# Side-chain replacements in a minibinder against a SnoaL-like protein

Target, a SnoaL-like domain-containing protein from Massarineae: MEKKESARLRTARAWIDVFTTLDPSPLHAILSPTYQQTYGPNTLASIGIGPYDKAGFIAYVSNLSNRMTSFIVTVDEIIDSESSNAVCAWTNTDARFRKEVTDGETWEYRGQSLLMFWFDGEGRIERCMEVVDSKKTLDELLPLFAKAKVNWEGVGE

Starting binder, 93 residues: MKTLLQQVMDYLKEKLKNEASEEEQDEVAQEYVEVLRGDDKKLNILYWQYGNRLDQLEARGASEDEIEAVFDEALEKIGEYMLEFIKERRAQQ

Modelled complex:
Amino acid sequence: MEKKESARLRTARAWIDVFTTLDPSPLHAILSPTYQQTYGPNTLASIGIGPYDKAGFIAYVSNLSNRMTSFIVTVDEIIDSESSNAVCAWTNTDARFRKEVTDGETWEYRGQSLLMFWFDGEGRIERCMEVVDSKKTLDELLPLFAKAKVNWEGVGE
Amino acid sequence: MKTLLQQVMDYLKEKLKNEASEEEQDEVAQEYVEVLRGDDKKLNILYWQYGNRLDQLEARGASEDEIEAVFDEALEKIGEYMLEFIKERRAQQ
Repeated sequence: MEKKESARLRTARAWIDVFTTLDPSPLHAILSPTYQQTYGPNTLASIGIGPYDKAGFIAYVSNLSNRMTSFIVTVDEIIDSESSNAVCAWTNTDARFRKEVTDGETWEYRGQSLLMFWFDGEGRIERCMEVVDSKKTLDELLPLFAKAKVNWEGVGE
Repeated sequence: MKTLLQQVMDYLKEKLKNEASEEEQDEVAQEYVEVLRGDDKKLNILYWQYGNRLDQLEARGASEDEIEAVFDEALEKIGEYMLEFIKERRAQQ
């Protein structure tokens, strides 16, 4: 007996897998032309994390690769909803930074997030909401992103 | 094409040009870089916010006017934060 994974689920996993290498190339095919990426909880939305349209999200992922080797997303639970034409994933994240930006130090970040994906009539992702751990994001992740960006900009000089 | 890092450094030097020597201006600009690389979360988050906004505009091919407007806002928020930070540090010395 064969169990068939839905196209929705395969597409959501493809989105998730992009973060392993931070190569955004697969996003061109799997994201709707009207794609919107948003972040929660509301505290993070208010500081300007997103929203991104399709081009903006692809650029965001590409820019991460300049300073990071991976931002691996591991799925703990995933729910496929045929009735809502949606997928929900409870995940853990693991950020790895390039040695060029860490000054030889080991930077570690592990987080959690809930991903919600909604699909268009063509089976592409038209909207993603990522709800993150706001305290760890503000206290740990964004400071590391800022330091990495400063160090990256200094290397360019 | 100046980075956000360089533009804030230049902003700080300009604000101090009638109050400090060139050498002191350079020291303030370098102090900003050192604080930004440290653990000041508010500065780190501000820097990330504006860096992210500029990256998005660049990816969209935004006009020079749009990009300049974001730089101007960043200089006001980040630059003024750093001027207050430095004043407080020097008052404690």

The site comprised two stretches of the target, I47 to N63 and L138 to G156, each part helix and part loop. The starting binder spanned both with its third helix, whose W48 rested against target I49, L142 and F145. Binder L5, L36, R37 and Y47 surrounded target V150.

All structures and binding outcomes here are model predictions, and experiments might show otherwise. Each candidate was made from, and compared with, the best design so far, called the parent. Replacements always refer to the binder.

## L36E, R37K and Y47F

The candidate carrying L36E, R37K and Y47F scored far below the parent. All three original residues had touched target V150, while R37 and Y47 had hydrogen-bonded to target N151 and E153, respectively. No reliable bound arrangement emerged. A carboxylate beside valine may have been costly, although the replacements could not be judged separately.

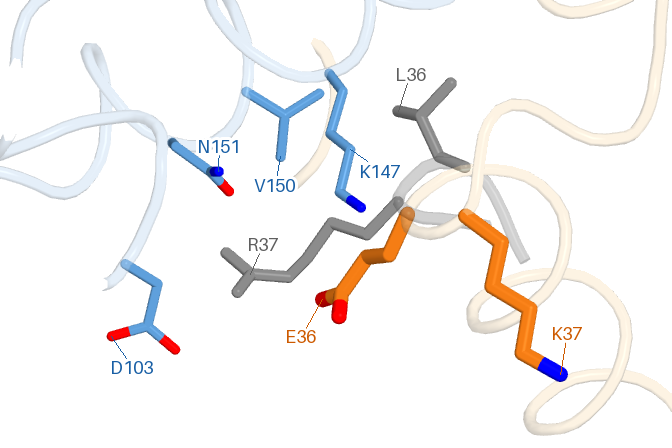
R37K and L36E near target K147, V150 and N151, with old side chains in gray, new ones in orange and target residues in blue. Each close-up shows one of several predicted models, with close polar atoms joined by dashes; the text follows the consensus of the predictions, so the two can differ.

## M9Y

M9Y scored about level with the parent. Neither methionine nor tyrosine at this first-helix position held a steady contact with the target. Binder L5 gained a backbone hydrogen bond to target E153, without evident benefit.

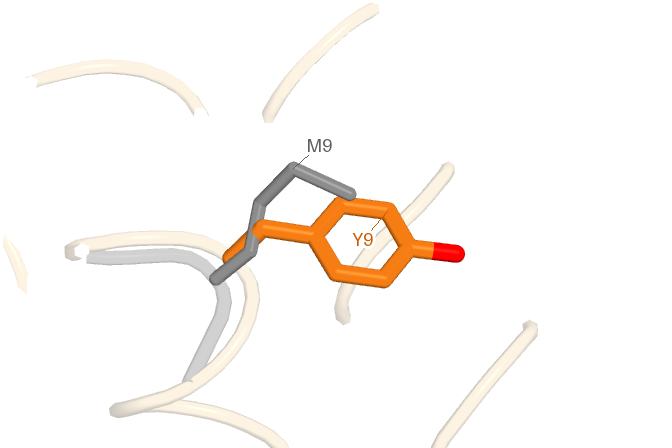
M9Y, with no target residue near enough to be drawn.

## I45F

With I45F, the score fell far below the parent's. The third-helix isoleucine had only grazed target L138 and L142, whereas phenylalanine packed against target I47 and L142. The added contact did not explain the loss, though the bulky ring may have disturbed the seating of the helix.

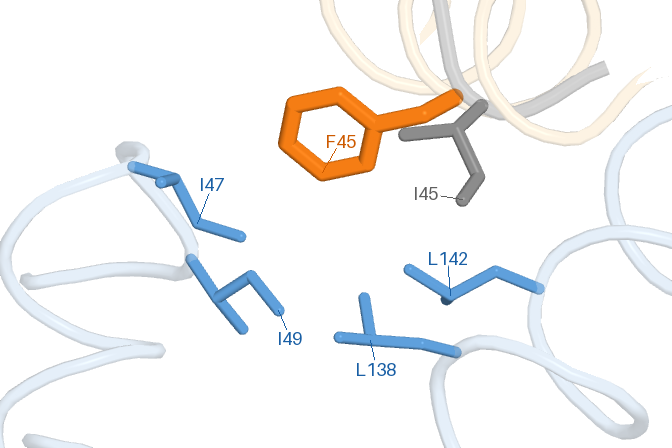
I45F beside target I47, I49, L138 and L142.

## L36V, R37D and Q49N

Together, L36V, R37D and Q49N scored far below the parent. The complex could not be modelled with confidence. Shorter side chains at binder positions 36 and 37 may have fallen short of target V150 and N151, and the charge at 37 was also reversed. Binder Q49, likewise shortened, had bonded to the backbone of target I47.

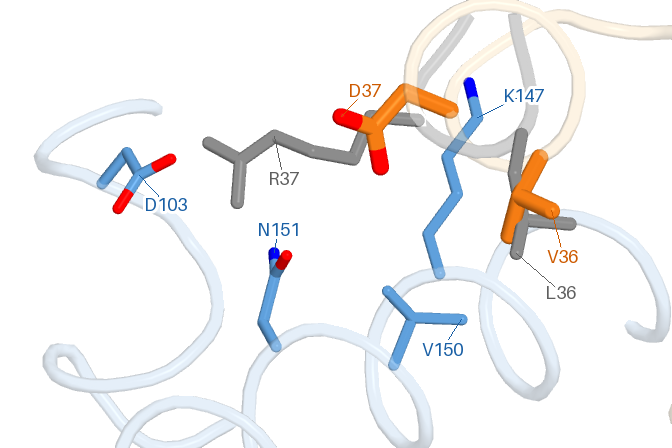
R37D and L36V near target K147, V150 and N151.

## G38H

G38H scored below the parent. The loop glycine had made a backbone hydrogen bond to target K147, which histidine merely brushed. Binder D39 also lost its salt bridge to that lysine, and binder D55 its packing on target N63. Glycine permits backbone angles that other residues resist, so the loop may have needed that freedom.

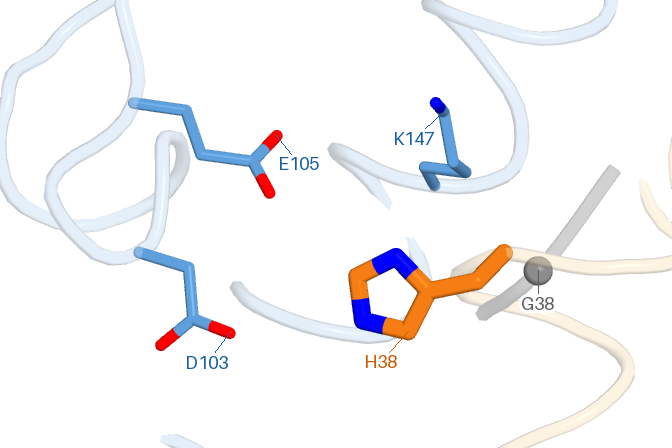
G38H near target D103, E105 and K147.

## N44W, I45W and W48E

The combination of N44W, I45W and W48E came in far below the parent. No dependable pose was found. It exchanged the ring lying on target I49, L142 and F145 for a carboxylate, and placed large rings where binder N44 had met target P143 and A146 and binder I45 had skimmed target L138 and L142. Lost hydrophobic packing and crowding were both plausible causes.

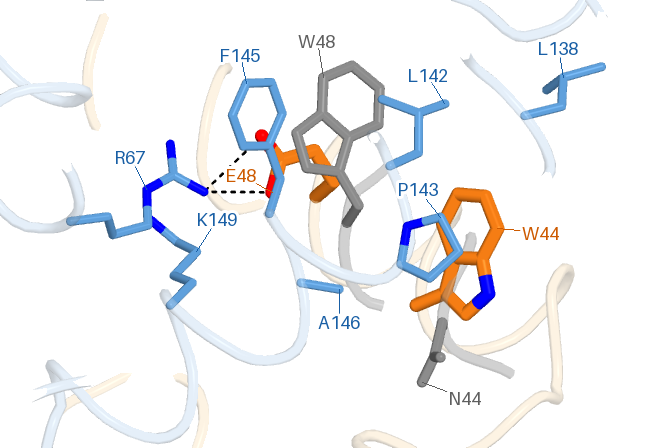
W48E and N44W near target L142, P143, F145 and A146.

## G38W, N44F and N52L

G38W, N44F and N52L also produced a score far below the parent's. The binder's placement was uncertain, so new contacts could not be read. Aromatic rings replaced small residues facing target K147, P143 and A146, and leucine could not reproduce the hydrogen bond from binder N52 to target Y52. Any of these changes might have contributed.

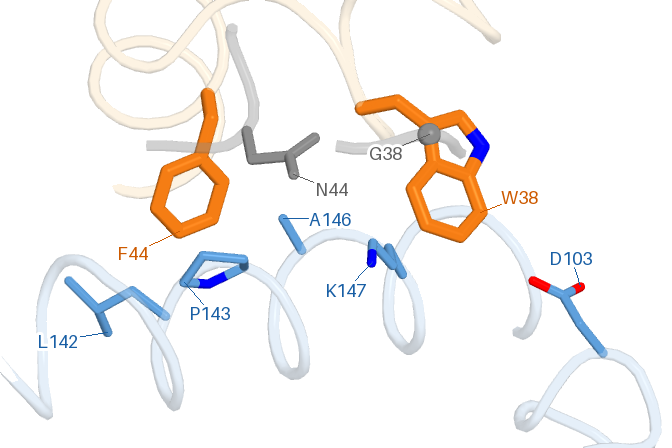
N44F and G38W near target P143, A146 and K147.

## R37N, Q49N and N52S

Far below the parent was the score for R37N, Q49N and N52S. Binder N37 gave up target V150 and N151 for a backbone hydrogen bond to K147. Binder N49 bonded to the backbone of target I47 and G48, but binder S52 scarcely reached target Y52. Elsewhere, binder D55 gained a salt bridge to target R67, while binder D39 and Q56 lost their hold on target K147 and G56. The new contacts apparently did not compensate for those lost.

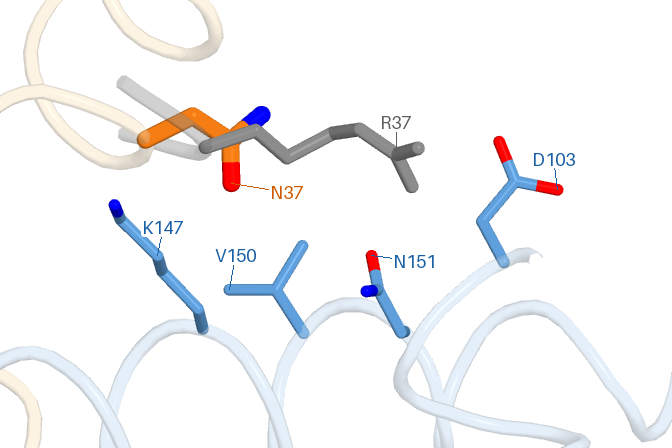
R37N near target K147, V150 and N151.

## L5I, Q49M and N52M

The candidate with L5I, Q49M and N52M scored far below the parent. Binder I5 kept target V150 and added E153. Binder M49 packed on target I47 and G48, and binder M52 on target Y52 and Y60, but the hydrogen bonds from both positions disappeared. This suggested that packing was a poor substitute for polar partners here, although L5I could have shared responsibility.

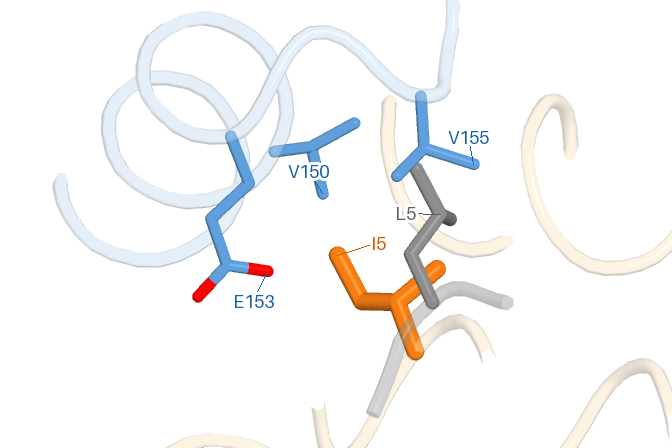
L5I beside target V150, E153 and V155.

## N44Q

N44Q scored far above the parent and was carried forward. Glutamine, one methylene longer, touched the same target residues, P143 and A146. Binder K41 gained packing on target P143 and binder I45 on target L142, while the salt bridges from binder D39 to target K147 and binder K41 to target D139 were lost. The extra reach may have let the third helix settle better on this largely nonpolar surface.

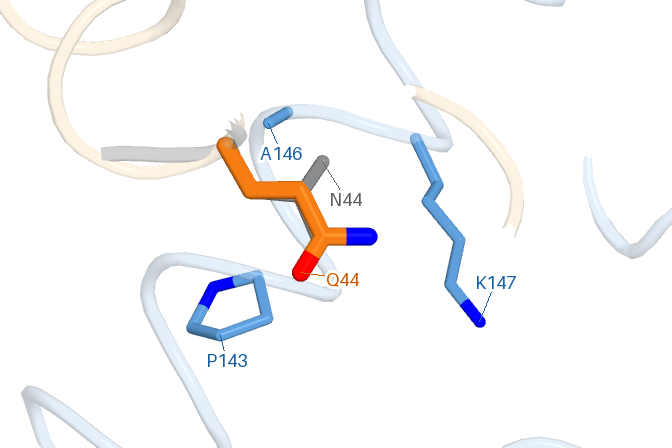
N44Q beside target P143, A146 and K147.

## M9Y, Y47F and R60H

Added to N44Q, the replacements M9Y, Y47F and R60H scored above the parent, and this candidate became the new parent. Binder Y9 now packed on target V155. Binder F47 lost the hydroxyl bond to target E153 but added A146 to its contacts with K149 and V150. Binder H60 packed against and hydrogen-bonded to target D53, where arginine had held no steady contact.

Binder L5 and Q6 also reached target G154 and G156, respectively, while binder D55 lost its salt bridge to target K149 and binder Q49 its packing on target I47. The gain may have come from engaging both edges of the site, but no single replacement could be credited. M9Y alone had been neutral in the starting design, and Y47F had appeared in a far lower-scoring combination.

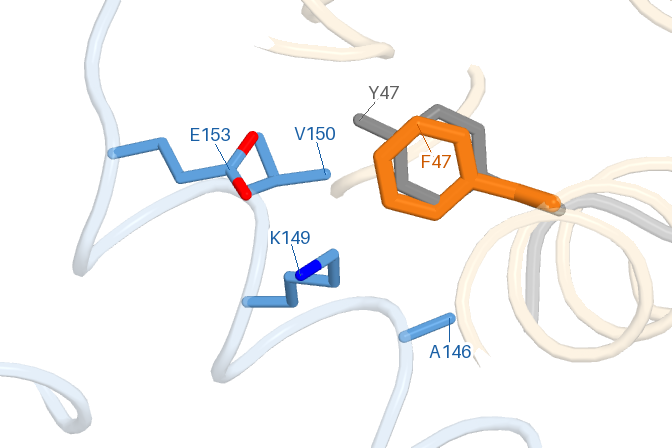
Y47F beside target A146, K149, V150 and E153.

## L5V, R37Y and Q56S

L5V, R37Y and Q56S dropped the score far below the parent's. The prediction gave no trustworthy complex. Binder L5 had covered target V150, G154 and V155, binder R37 had held target V150 and N151, and binder Q56 had engaged target Y52 and G56. Altering all three plausibly loosened both sides of the interface.

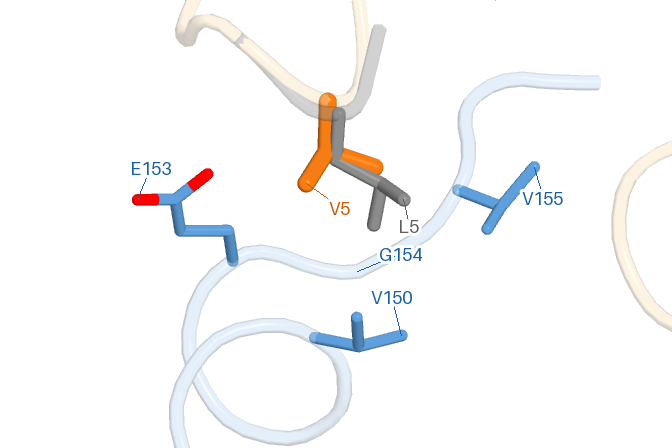
L5V near target V150, E153, G154 and V155.

## N52D

N52D left the score essentially unchanged, and the parent was retained. Aspartate kept the packing and hydrogen bond with target Y52 but, lacking an amide donor, lost the bond to the backbone of target G48. That second bond therefore seemed dispensable.

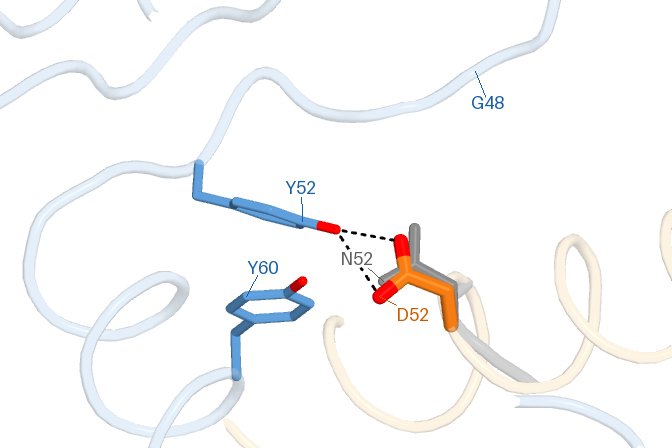
N52D beside target G48, Y52 and Y60.

## K41R, Q44A and A62G

The score for K41R, Q44A and A62G lay far below the parent's. Binder R41 formed a salt bridge with target D139 and touched L138, but left P143. Binder A44 reached target P143 without A146, and binder F47 lost target V150. Loop position 62 had no steady contact in either form. Shortening residue 44 was a likely cause, given the effect of N44Q, but was not tested alone.

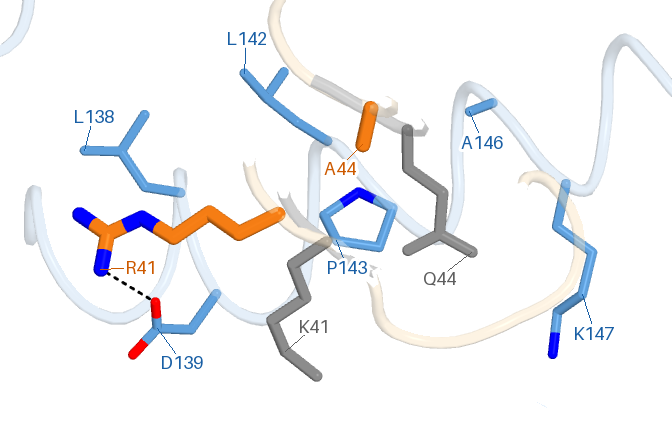
K41R and Q44A near target L138, D139, P143 and A146.

## T3P

T3P scored on a par with the parent and was not kept. Proline packed on target E153 as threonine had, and binder L5 gained a backbone hydrogen bond to that residue. This loop contact did not appear to require a hydroxyl.

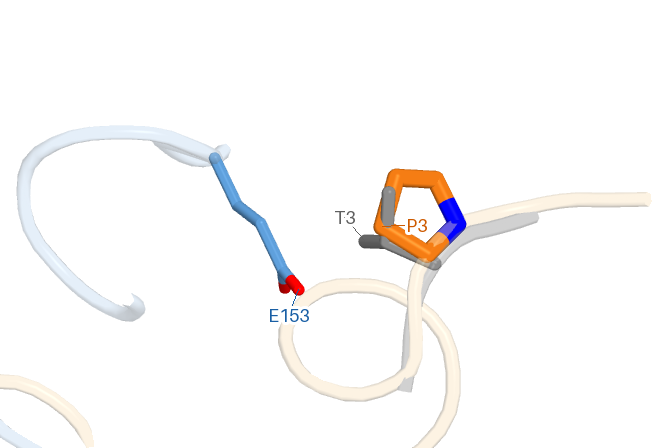
T3P beside target E153.

## T3P, E27A and E84K

Combining T3P with E27A and E84K gave about the same score as the parent, which again stood. The contacts with target E153 matched those of T3P alone. Binder positions 27 and 84, in the second and fourth helices, had no steady target contact before or after, which probably explained the tolerance of their charge changes.

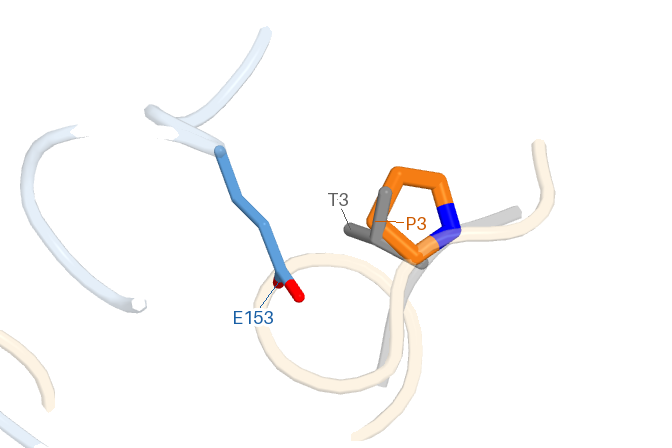
T3P against target E153 in the three-replacement candidate.

## The resulting design and what the target favors

The best design carried M9Y, N44Q, Y47F and R60H. It scored far above the starting binder and had a confidently predicted interface.

Final sequence: MKTLLQQVYDYLKEKLKNEASEEEQDEVAQEYVEVLRGDDKKLQILFWQYGNRLDQLEAHGASEDEIEAVFDEALEKIGEYMLEFIKERRAQQ

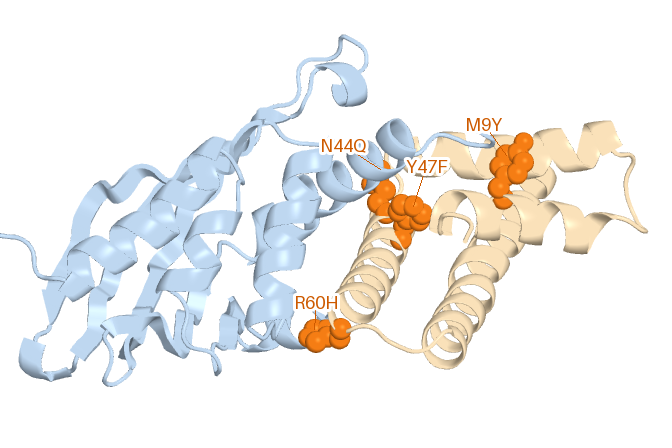
The final complex, with the target in pale blue, the binder in pale orange and side chains differing from the start as orange spheres.

The predictions favored a third helix with glutamine at 44 over target P143 and A146, the only improvement traced to one replacement. Beside it, the best design kept W48 on target I49, L142 and F145, and F47 on target A146, K149 and V150. Binder L5, L36 and the long R37 completed the cover of target V150, with Y9 on target V155.

Along the other stretch, the predictions favored hydrogen-bonding side chains: binder Q49 and Q56 for the backbone of target I47 and G56, asparagine or aspartate at 52 for target Y52, and H60 for target D53. Most of these preferences rested on grouped replacements and so remained tentative.

The clearest changes to avoid were phenylalanine at binder position 45 and histidine in place of G38. Combinations that shortened the side chains around target V150, removed W48 or put methionines at 49 and 52 were also disfavored. Additional contacts, salt bridges included, did not by themselves improve predicted binding.